The target is the S-adenosyl-l-methionine hydroxide adenosyltransferase C-terminal domain-containing protein from a Chloroflexota bacterium.

Target sequence: MGFPLTDFGEVITSVTTLPLPQPYQAADGSVVGHIIHIDSFGNLITDIKSNDLPQARQAITIEAGEQLIFGLSRTYAEGSGLLALIGSDGYLEIALKEGNASVFLDAQVGDEVRIR

Starting nanobody, numbered sequentially along the chain: QVQLQESGGGLVMTGGSLRLSCAVSGRTSDILVLAWFRQAPGKEREFVSGMVVDNGRTYSADSVKDRFTISRDKTKNTVYLQMNSLKPEDTAVYYCAATGEKQVISIRNKGDYDYWGQGTQVTVSS

Co-folded model of the target and the binder:
């Protein structure tokens, strides 16, 4: 949220911002985040930052739709099929090697992604 | 290796209930997902219900989600399928299945499961 611009001497009204969906920790200990953007390749960009991940990253499970991804990849070139990685902006992304993750998962912006 | 042994099948009347059991033995620490599948005569084996071992999250086919419940007894290494409000179309051989270690599992896809039991027959009569 940025500061409002004042164009005359009128008092700037405070912007009451409703909370945007943010990652949260569910009662079962999982981190719940959401898809916030789907890029031109069909990759899913989430609101989950690397700092939101459990400290034991190699044992994490990512749930997206009906797919379970076990562990993070370092690059888009690793593995086969569906993969999860931390993108250059520091957010968790989900991609389909040689394919379109958004189509494969029938995913939309706002959909949940769970991490345990 | 993992071994799975189903039990609890049988004949039951429409509207009745039945609980299937699957004893899980062998190298159980490698199992990521446990699931039930079923196969009716002349049809492909289809997903019924599954569970992620580490966190207990469950998934069920739409046709059974309000009637069947998967559960697990960690102390006995046994997974169960509680089947309520049974219908003739639930008649099938029911299989217990498990995945080993792998990077991605599509929980509903029979091809992602490495270990299978021998199956137990469930027959629902009118």
């Amino acid at each position: 949220m940025g500061f409002p611009l004042t164009d005359f001497g009128e008092v700037i009204t405070s912007v009451t911002t409703l909370p945007l969906p943010q990652p949260y920790q569910a009662a079962d200990g999982s981190v719940v985040g959401h898809i916030i953007h789907i890029d031109s390749f069909g990759n899913l960009i989430t609101d989950i930052k690397s700092n939101d991940l459990p400290q034991a990253r190699q044992a994490i499970t990512i749930e997206a739709g009906e797919q379970l991804i076990f562990g993070l990849s370092r690059t888009y070139a690793e593995g086969s099929g569906l993969l999860a990685l931390i993108g250059s902006d520091g957010y968790l992304e989900i991609a389909l090697k040689e394919g379109n993750a958004s189509v494969f998962l029938d995913a939309q912006v706002g959909d949940e992604v769970r991490i345990r | 290796q993992v071994q799975l042994q189903e039990s609890g099948g049988g004949l039951v009347m429409t509207g009745g209930s039945l609980r299937l059991s699957c004893a899980v033995s062998g190298r159980t620490s490698d199992i990521l997902v446990l699931a039930w599948f079923r196969q009716a005569p002349g049809k492909e084996r289809e997903f019924v219900s599954g569970m992620v071992v580490d966190n207990g999250r469950t998934y069920s086919a739409d046709s059974v989600k309000d009637r069947f419940t998967i559960s697990r007894d960690k102390t006995k290494n046994t997974v169960y399928l509680q089947m309520n409000s049974l219908k003739p179309e639930d008649t099938a051989v029911y299989y217990c299945a498990a995945t080993g270690e792998k990077q991605v599992i599509s929980i509903r896809n029979k091809g992602d499961y490495d270990y299978w039991g021998q199956g137990t027959q469930v027959t629902v009569s009118s």

All structures and binding changes here are computational predictions, not experimental observations.

## Step 1: Tyr59

Problem: The nanobody's Tyr59, in CDR2, rests against the target's Glu63 and hydrogen bonds to it. Does mutating Tyr59 to Glu give a tighter hold?

Solution: Seemingly not; the predicted grip loosens sharply, with no reliable pose. Trading an aromatic ring for a negative charge beside Glu63 probably costs packing and adds repulsion. The starting design remains the parent, the best design so far.

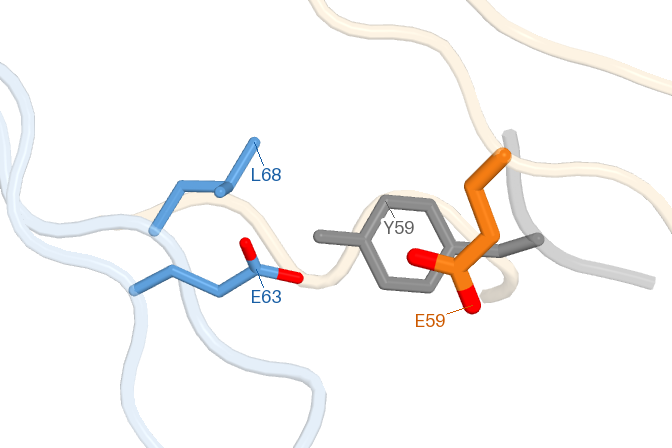
Tyr59 to Glu near the target's Glu63 and Leu68, with old side chains gray, new ones orange and target residues blue. Only one of the repeated predictions is pictured each time, with dashes for its possible hydrogen bonds; only those that persist from model to model count as bonds in the text.

## Step 2: Asn55, Val104, Ile105

Problem: CDR2's Asn55 touches the target's Arg116. In CDR3, Val104 touches the target's Leu82, while Ile105 meets Phe70 and pairs backbones with Leu68. Do Asn55 to Asp, Val104 to Leu and Ile105 to Tyr help or hurt?

Solution: They hurt predicted binding badly, leaving no dependable pose, and are dropped. Larger side chains may crowd the backbone pairing.

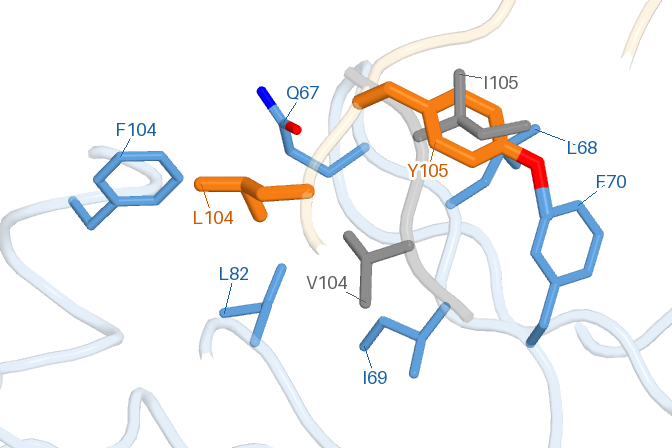
Ile105 to Tyr and Val104 to Leu, with the target's Leu68, Phe70 and Leu82.

## Step 3: Gln103, Ile105, Arg108

Problem: Flanking Ile105, Gln103 makes a backbone hydrogen bond with the target's Phe70, and Arg108 forms a salt bridge with its Glu66. True or false: Gln103 to Met, Ile105 to Tyr and Arg108 to Lys change binding very little.

Solution: False; modelled binding deteriorates greatly, the pose is uncertain and the parent stays. Tyr105 recurs, making it a suspect, though it is never tested alone.

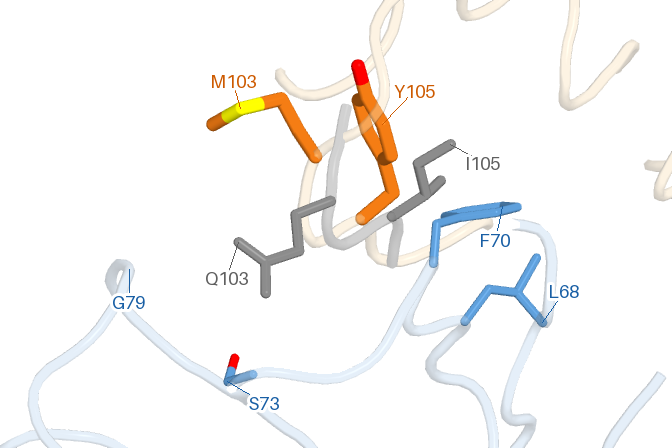
Ile105 to Tyr and Gln103 to Met, overlaid on the parent's pose near the target's Leu68 and Phe70.

## Step 4: Val52, Val104, Arg108

Problem: CDR2's Val52 lies against the target's Leu68, Val104 against Leu82 and Arg108 against Glu66. Would Val52 to Thr, Val104 to Leu and Arg108 to Pro be preferred over the parent?

Solution: No, the parent is predicted to bind far better, and the variant has no convincing pose. Proline cannot make the salt bridge, and threonine brings polarity to a greasy contact; either could matter.

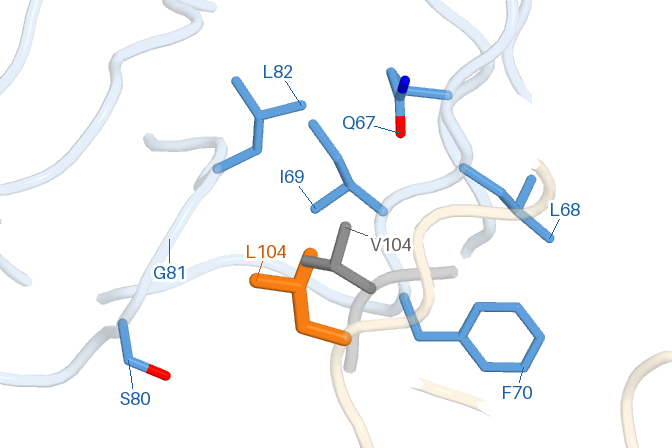
Val104 to Leu, with the target's Ile69, Phe70 and Leu82.

## Step 5: Val104, Ser106, Arg108

Problem: Between Val104 and Arg108, Ser106 hydrogen bonds to the target's Gln67. True or false: Val104 to Lys, Ser106 to Pro and Arg108 to Lys boost affinity.

Solution: False; predicted affinity plunges, no trustworthy pose emerges and the parent stands. Proline removes the serine hydroxyl and may distort the paired backbone, while Lys104 puts charge where valine met leucine.

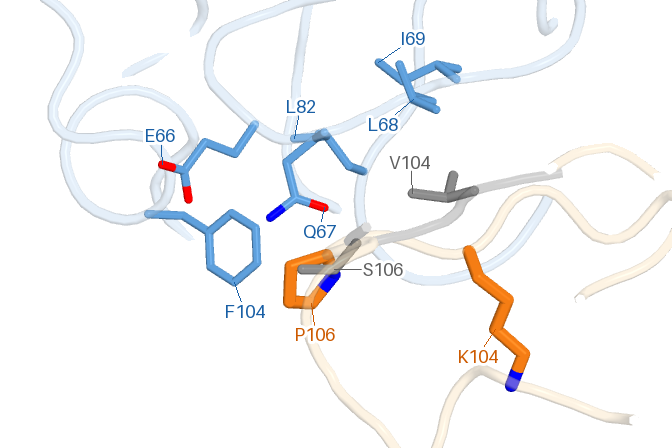
Val104 to Lys and Ser106 to Pro, overlaid on the parent's pose near the target's Gln67 and Leu82.

## Step 6: Asp54, Asn55, Ile105, Ser106

Problem: Asp54 has no steady partner, while Asn55 touches the target's Arg116, Ile105 its Leu68 and Phe70, and Ser106 its Gln67. Should Asp54 to Pro, Asn55 to Val, Ile105 to Glu and Ser106 to Asn bind worse than the parent?

Solution: Yes, much worse in the prediction, with no settled pose. The set is discarded, and blame cannot be divided among its mutations.

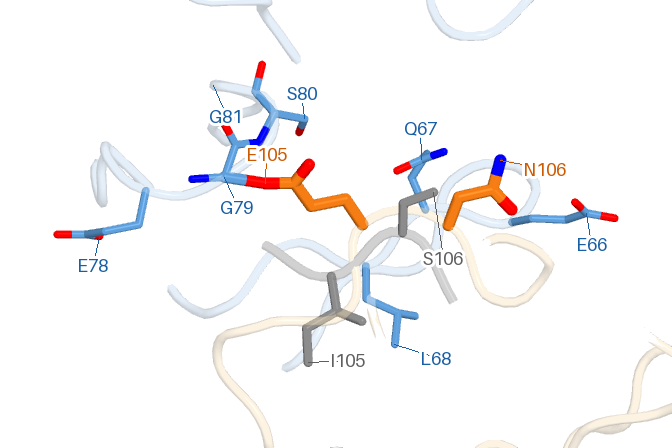
Ile105 to Glu and Ser106 to Asn, with the target's Glu66, Gln67 and Leu68.

## Step 7: Ile105

Problem: Ile105 sits by the target's Leu68 and Phe70. Does Ile105 to Glu alone hold on more tightly?

Solution: Seemingly not; the computed grip is far weaker and the pose unreliable, so isoleucine stays. A carboxylate probably suits these hydrophobic neighbors poorly, which could also account for step 6.

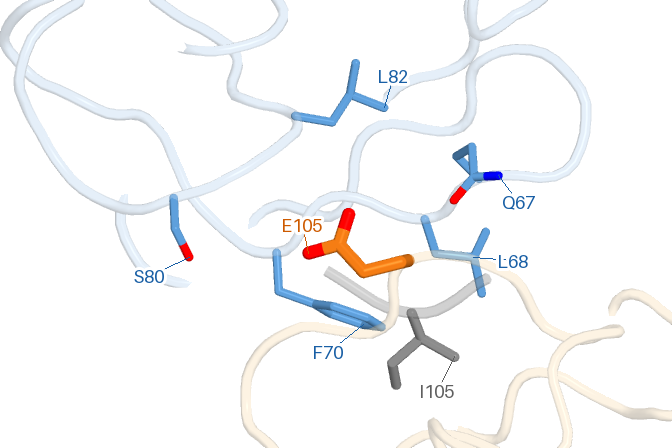
Ile105 to Glu, overlaid on the parent's pose near the target's Leu68 and Phe70.

## Step 8: Arg57, Lys102, Ile105

Problem: CDR2's Arg57 forms a salt bridge with the target's Glu63, close to the like-charged Arg114. Lys102 grazes the target's Phe70, which Ile105 also touches. Do Arg57 to Asp, Lys102 to Glu and Ile105 to Leu help or hurt?

Solution: They hurt predicted binding severely, give no credible pose and are dropped. Asp57 may turn attraction to Glu63 into repulsion.

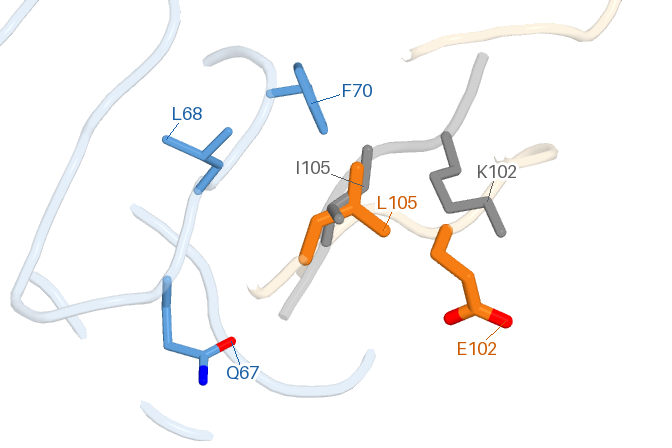
Ile105 to Leu and Lys102 to Glu, with the target's Gln67, Leu68 and Phe70.

## Step 9: Ile105

Problem: Ile105 still touches the target's Phe70 and pairs backbones with Leu68. True or false: Ile105 to Val changes binding very little.

Solution: False; predicted binding improves, and this becomes the parent. Valine makes the same contacts, so they do not explain the gain. It may keep the strand-friendly branching of isoleucine while fitting more easily.

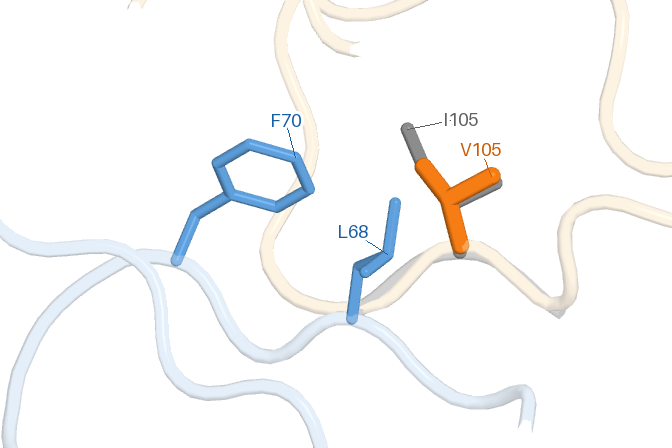
Ile105 to Val, with the target's Leu68 and Phe70.

## Step 10: Leu32, Tyr59, Val105, Ile107

Problem: CDR1's Leu32 and Val105 touch the target's Phe70, and Tyr59 bonds to its Glu63. Ile107 leans on the target's Leu68 and pairs backbones with Glu66. Would Leu32 to Asn, Tyr59 to Gly, Val105 to Glu and Ile107 to Leu be preferred?

Solution: No, the parent is expected to bind far better, and the variant finds no firm pose. Glu105, already damaging alone, may be explanation enough.

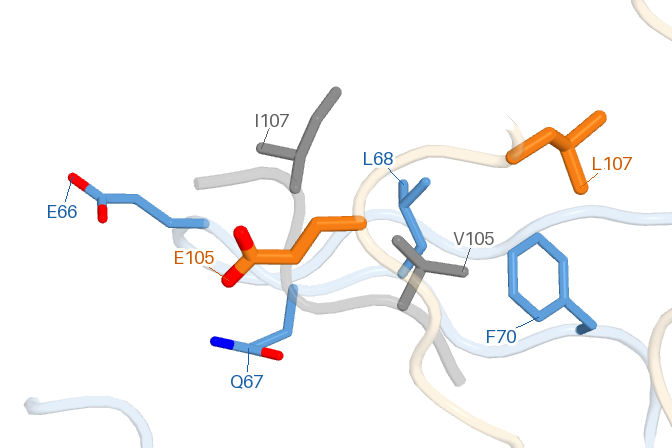
Val105 to Glu and Ile107 to Leu, with the target's Glu66, Leu68 and Phe70.

## Step 11: Ser29, Tyr59, Gln103, Arg108

Problem: Ser29 has no steady contact, while Tyr59, Gln103 and Arg108 engage the target's Glu63, Phe70 and Glu66, respectively. True or false: Ser29 to Phe, Tyr59 to Phe, Gln103 to Pro and Arg108 to Lys boost affinity.

Solution: True, predicted affinity rises, and all four carry forward. Phe59 loses the hydrogen bond but touches the target's Glu63 and Leu68. Lys108 keeps the salt bridge, Ile107 now also leans on Glu66, and Phe29 finds no lasting partner. Pro103 keeps the backbone bond and may stiffen the loop, though no mutation is isolated.

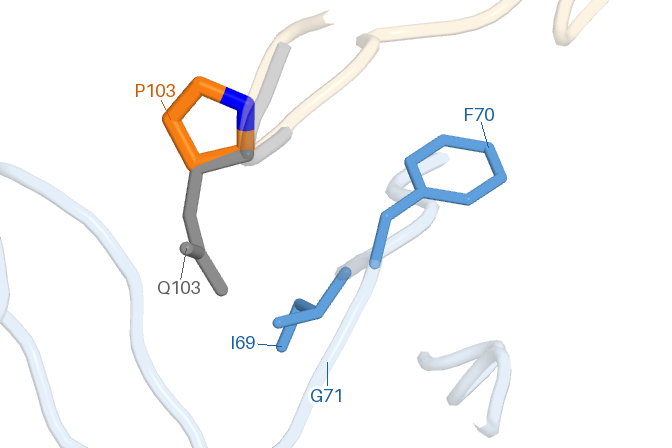
Gln103 to Pro, with the target's Ile69, Phe70 and Gly71.

## Step 12: Leu32, Asp54, Val105, Ser106

Problem: Leu32 and Val105 touch the target's Phe70, Ser106 bonds to its Gln67, and Asp54 lacks a steady partner. Should Leu32 to Trp, Asp54 to Trp, Val105 to Ile and Ser106 to His bind worse?

Solution: Yes, far worse by prediction, with no reliable pose, so the parent stays. Every replacement is larger, which suggests crowding.

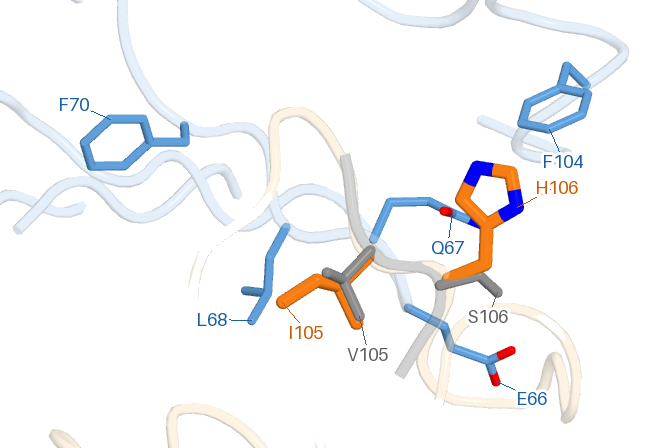
Val105 to Ile and Ser106 to His, with the target's Gln67, Leu68 and Phe70.

## Step 13: Leu32, Asp54, Ser106, Ile107

Problem: The same Leu32, Asp54 and Ser106 change, along with Ile107, which lies against the target's Glu66 and Leu68. Do Leu32 to Asn, Asp54 to Asn, Ser106 to Thr and Ile107 to Thr tighten the hold?

Solution: Seemingly not; the modelled grip weakens greatly, the pose is doubtful and the set is dropped. Polar residues at 32 and 107 may give up useful hydrophobic contact.

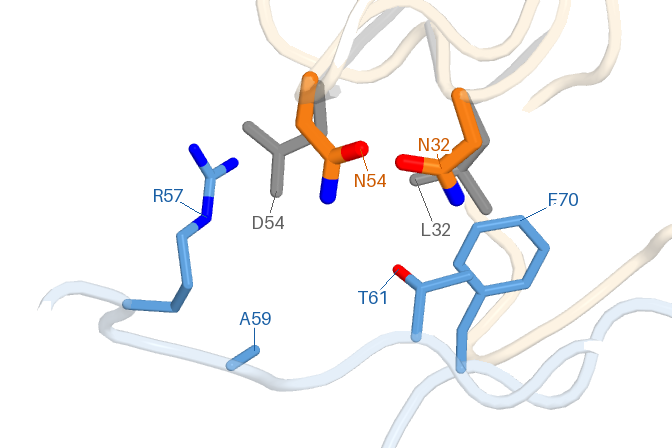
Asp54 to Asn and Leu32 to Asn, overlaid on the parent's pose near the target's Ala59, Thr61 and Phe70.

## Step 14: Leu32, Asn55, Glu101

Problem: Leu32 touches the target's Phe70 and Asn55 its Arg116, while CDR3's Glu101 has no steady contact. Do Leu32 to Val, Asn55 to Thr and Glu101 to Lys help or hurt?

Solution: They help predicted binding, giving a new parent. Val32 and Thr55 keep their partners, and Phe59 trades the target's Leu68 for Glu66. Lys101 now reaches Phe70, perhaps contributing by laying its long chain against the ring.

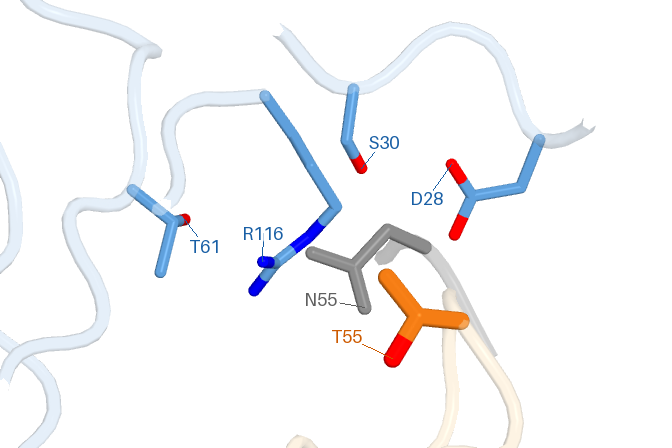
Asn55 to Thr, with the target's Asp28, Ser30, Thr61 and Arg116.

## Step 15: Val52, Val53, Phe59

Problem: Val52 touches the target's Leu68, Phe59 touches its Glu63 and Glu66, and Val53 has no steady contact. True or false: Val52 to Leu, Val53 to Ala and Phe59 to Tyr change binding very little.

Solution: False; computed binding improves, and all three are kept. The longer Leu52 spans the target's Leu68 and Glu63, and Tyr59 restores the hydrogen bond to Glu63 while touching Glu66. Either could help. Ala53 still has no regular partner.

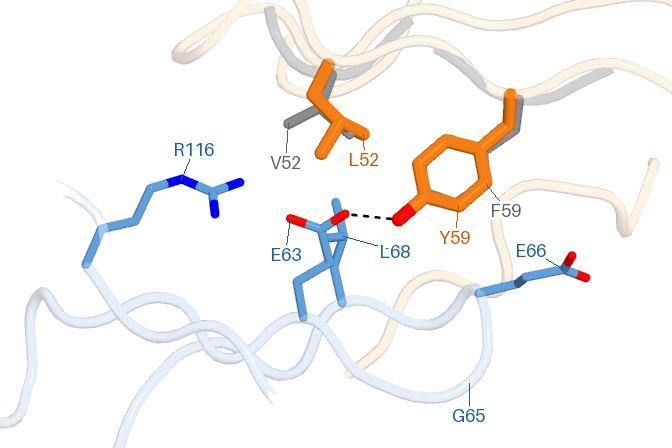
Phe59 to Tyr and Val52 to Leu, with the target's Glu63, Glu66 and Leu68.

## Step 16: Leu52, Asp54, Arg57, Ser106

Problem: In this parent, Asp54 forms a salt bridge with the target's Arg116. Leu52 and Arg57 both meet the target's Glu63, and Ser106 its Gln67. Would Leu52 to Gly, Asp54 to Tyr, Arg57 to Pro and Ser106 to Thr be preferred?

Solution: No, the parent is predicted to bind much better, and the variant lacks a dependable pose. Stripping CDR2 of its salt bridges and leucine packing is a plausible cause.

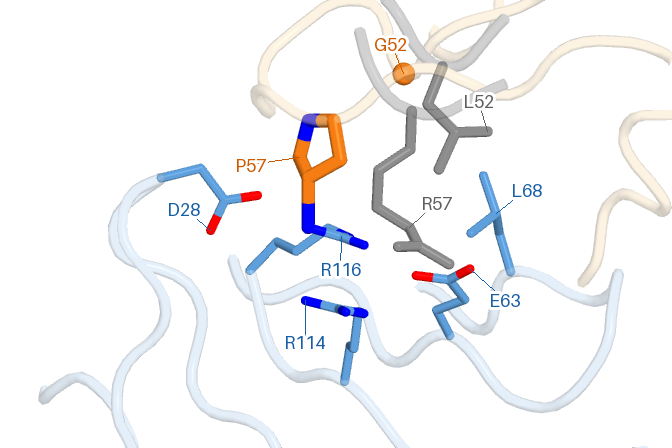
Arg57 to Pro and Leu52 to Gly, with the target's Glu63, Leu68 and Arg114.

## Step 17: Thr55, Arg57, Pro103

Problem: Thr55 touches the target's Asp28 and Arg116, Arg57 bridges to its Glu63, and Pro103 pairs backbones with its Phe70. True or false: Thr55 to Asn, Arg57 to Leu and Pro103 to Glu boost affinity.

Solution: False; predicted affinity falls steeply, and the parent stays. Glu103 keeps the backbone bond, but Asn55 only brushes the target's Arg116, and Leu57 leaves Glu63 for Arg116. Asp54 loses its salt bridge and Leu52 its Leu68 contact. These losses seem to outweigh gains such as a hydrogen bond from Tyr59 to Arg116.

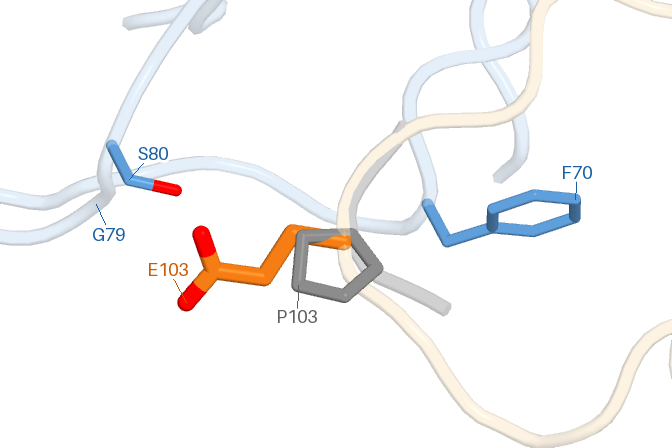
Pro103 to Glu, with the target's Phe70, Gly79 and Ser80.

## Step 18: Asp54, Lys101, Lys108

Problem: Asp54 and Lys108 form salt bridges with the target's Arg116 and Glu66, and Lys101 touches its Phe70. Should Asp54 to Arg, Lys101 to Leu and Lys108 to Ser bind worse?

Solution: Yes, far worse in the model, so they are dropped. Arg54 hydrogen bonds to the target's Thr61 and the backbone of Ala59 and Arg116, Ser108 bonds to Glu66, and Leu101 still touches Phe70. The new bonds apparently cannot replace the salt bridges, and Arg54 brings like charge to Arg116.

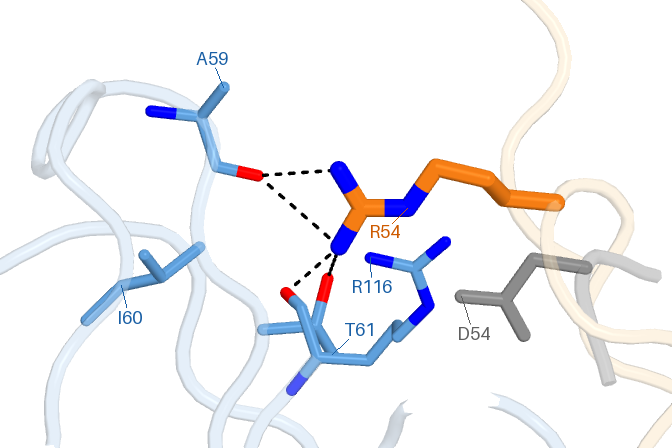
Asp54 to Arg, with the target's Ala59, Thr61 and Arg116.

## What this target wants

The best design comes from step 15 and is predicted to bind far better than the start, with a confidently modelled interface.

Final sequence: QVQLQESGGGLVMTGGSLRLSCAVSGRTFDIVVLAWFRQAPGKEREFVSGMLADTGRTYSADSVKDRFTISRDKTKNTVYLQMNSLKPEDTAVYYCAATGKKPVVSIKNKGDYDYWGQGTQVTVSS

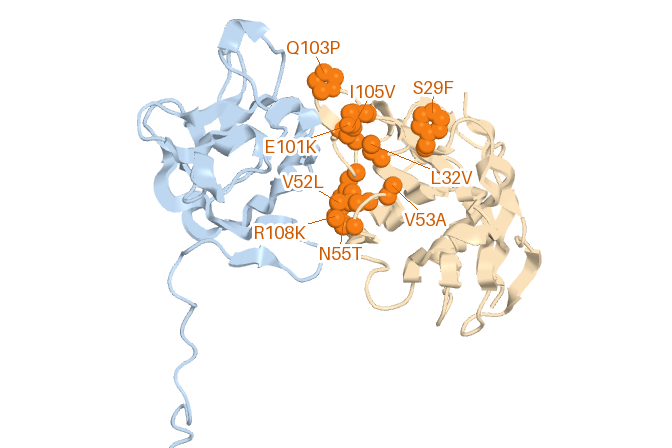
The final complex, with the target pale blue, the nanobody pale orange and side chains that differ from the start as orange spheres.

The predictions favor a CDR3 that runs along the target's strand, with nanobody positions 103, 105 and 107 pairing backbones with Phe70, Leu68 and Glu66. Proline is accepted at 103, and compact hydrophobic residues suit 104, 105 and 107, with valine at 105 the only gain shown in isolation. Ser106 bonds to the target's Gln67, and every variant replacing it fares poorly, though always with other mutations.

Around that strand, the favored design sets Val32 and Lys101 against the target's Phe70, Leu52 against Leu68, and Thr55 against Asp28 and Arg116. An aromatic ring suits position 59, by Glu63. Charges are complementary: Asp54 meets the target's Arg116, Arg57 its Glu63, and a basic residue at 108 its Glu66.

The predictions most clearly disfavor glutamate at 59 or 105. Less certainly, since these come in combinations, they argue against larger side chains at 104 to 106, polar replacements at 32 and 107, and giving up the salt bridges.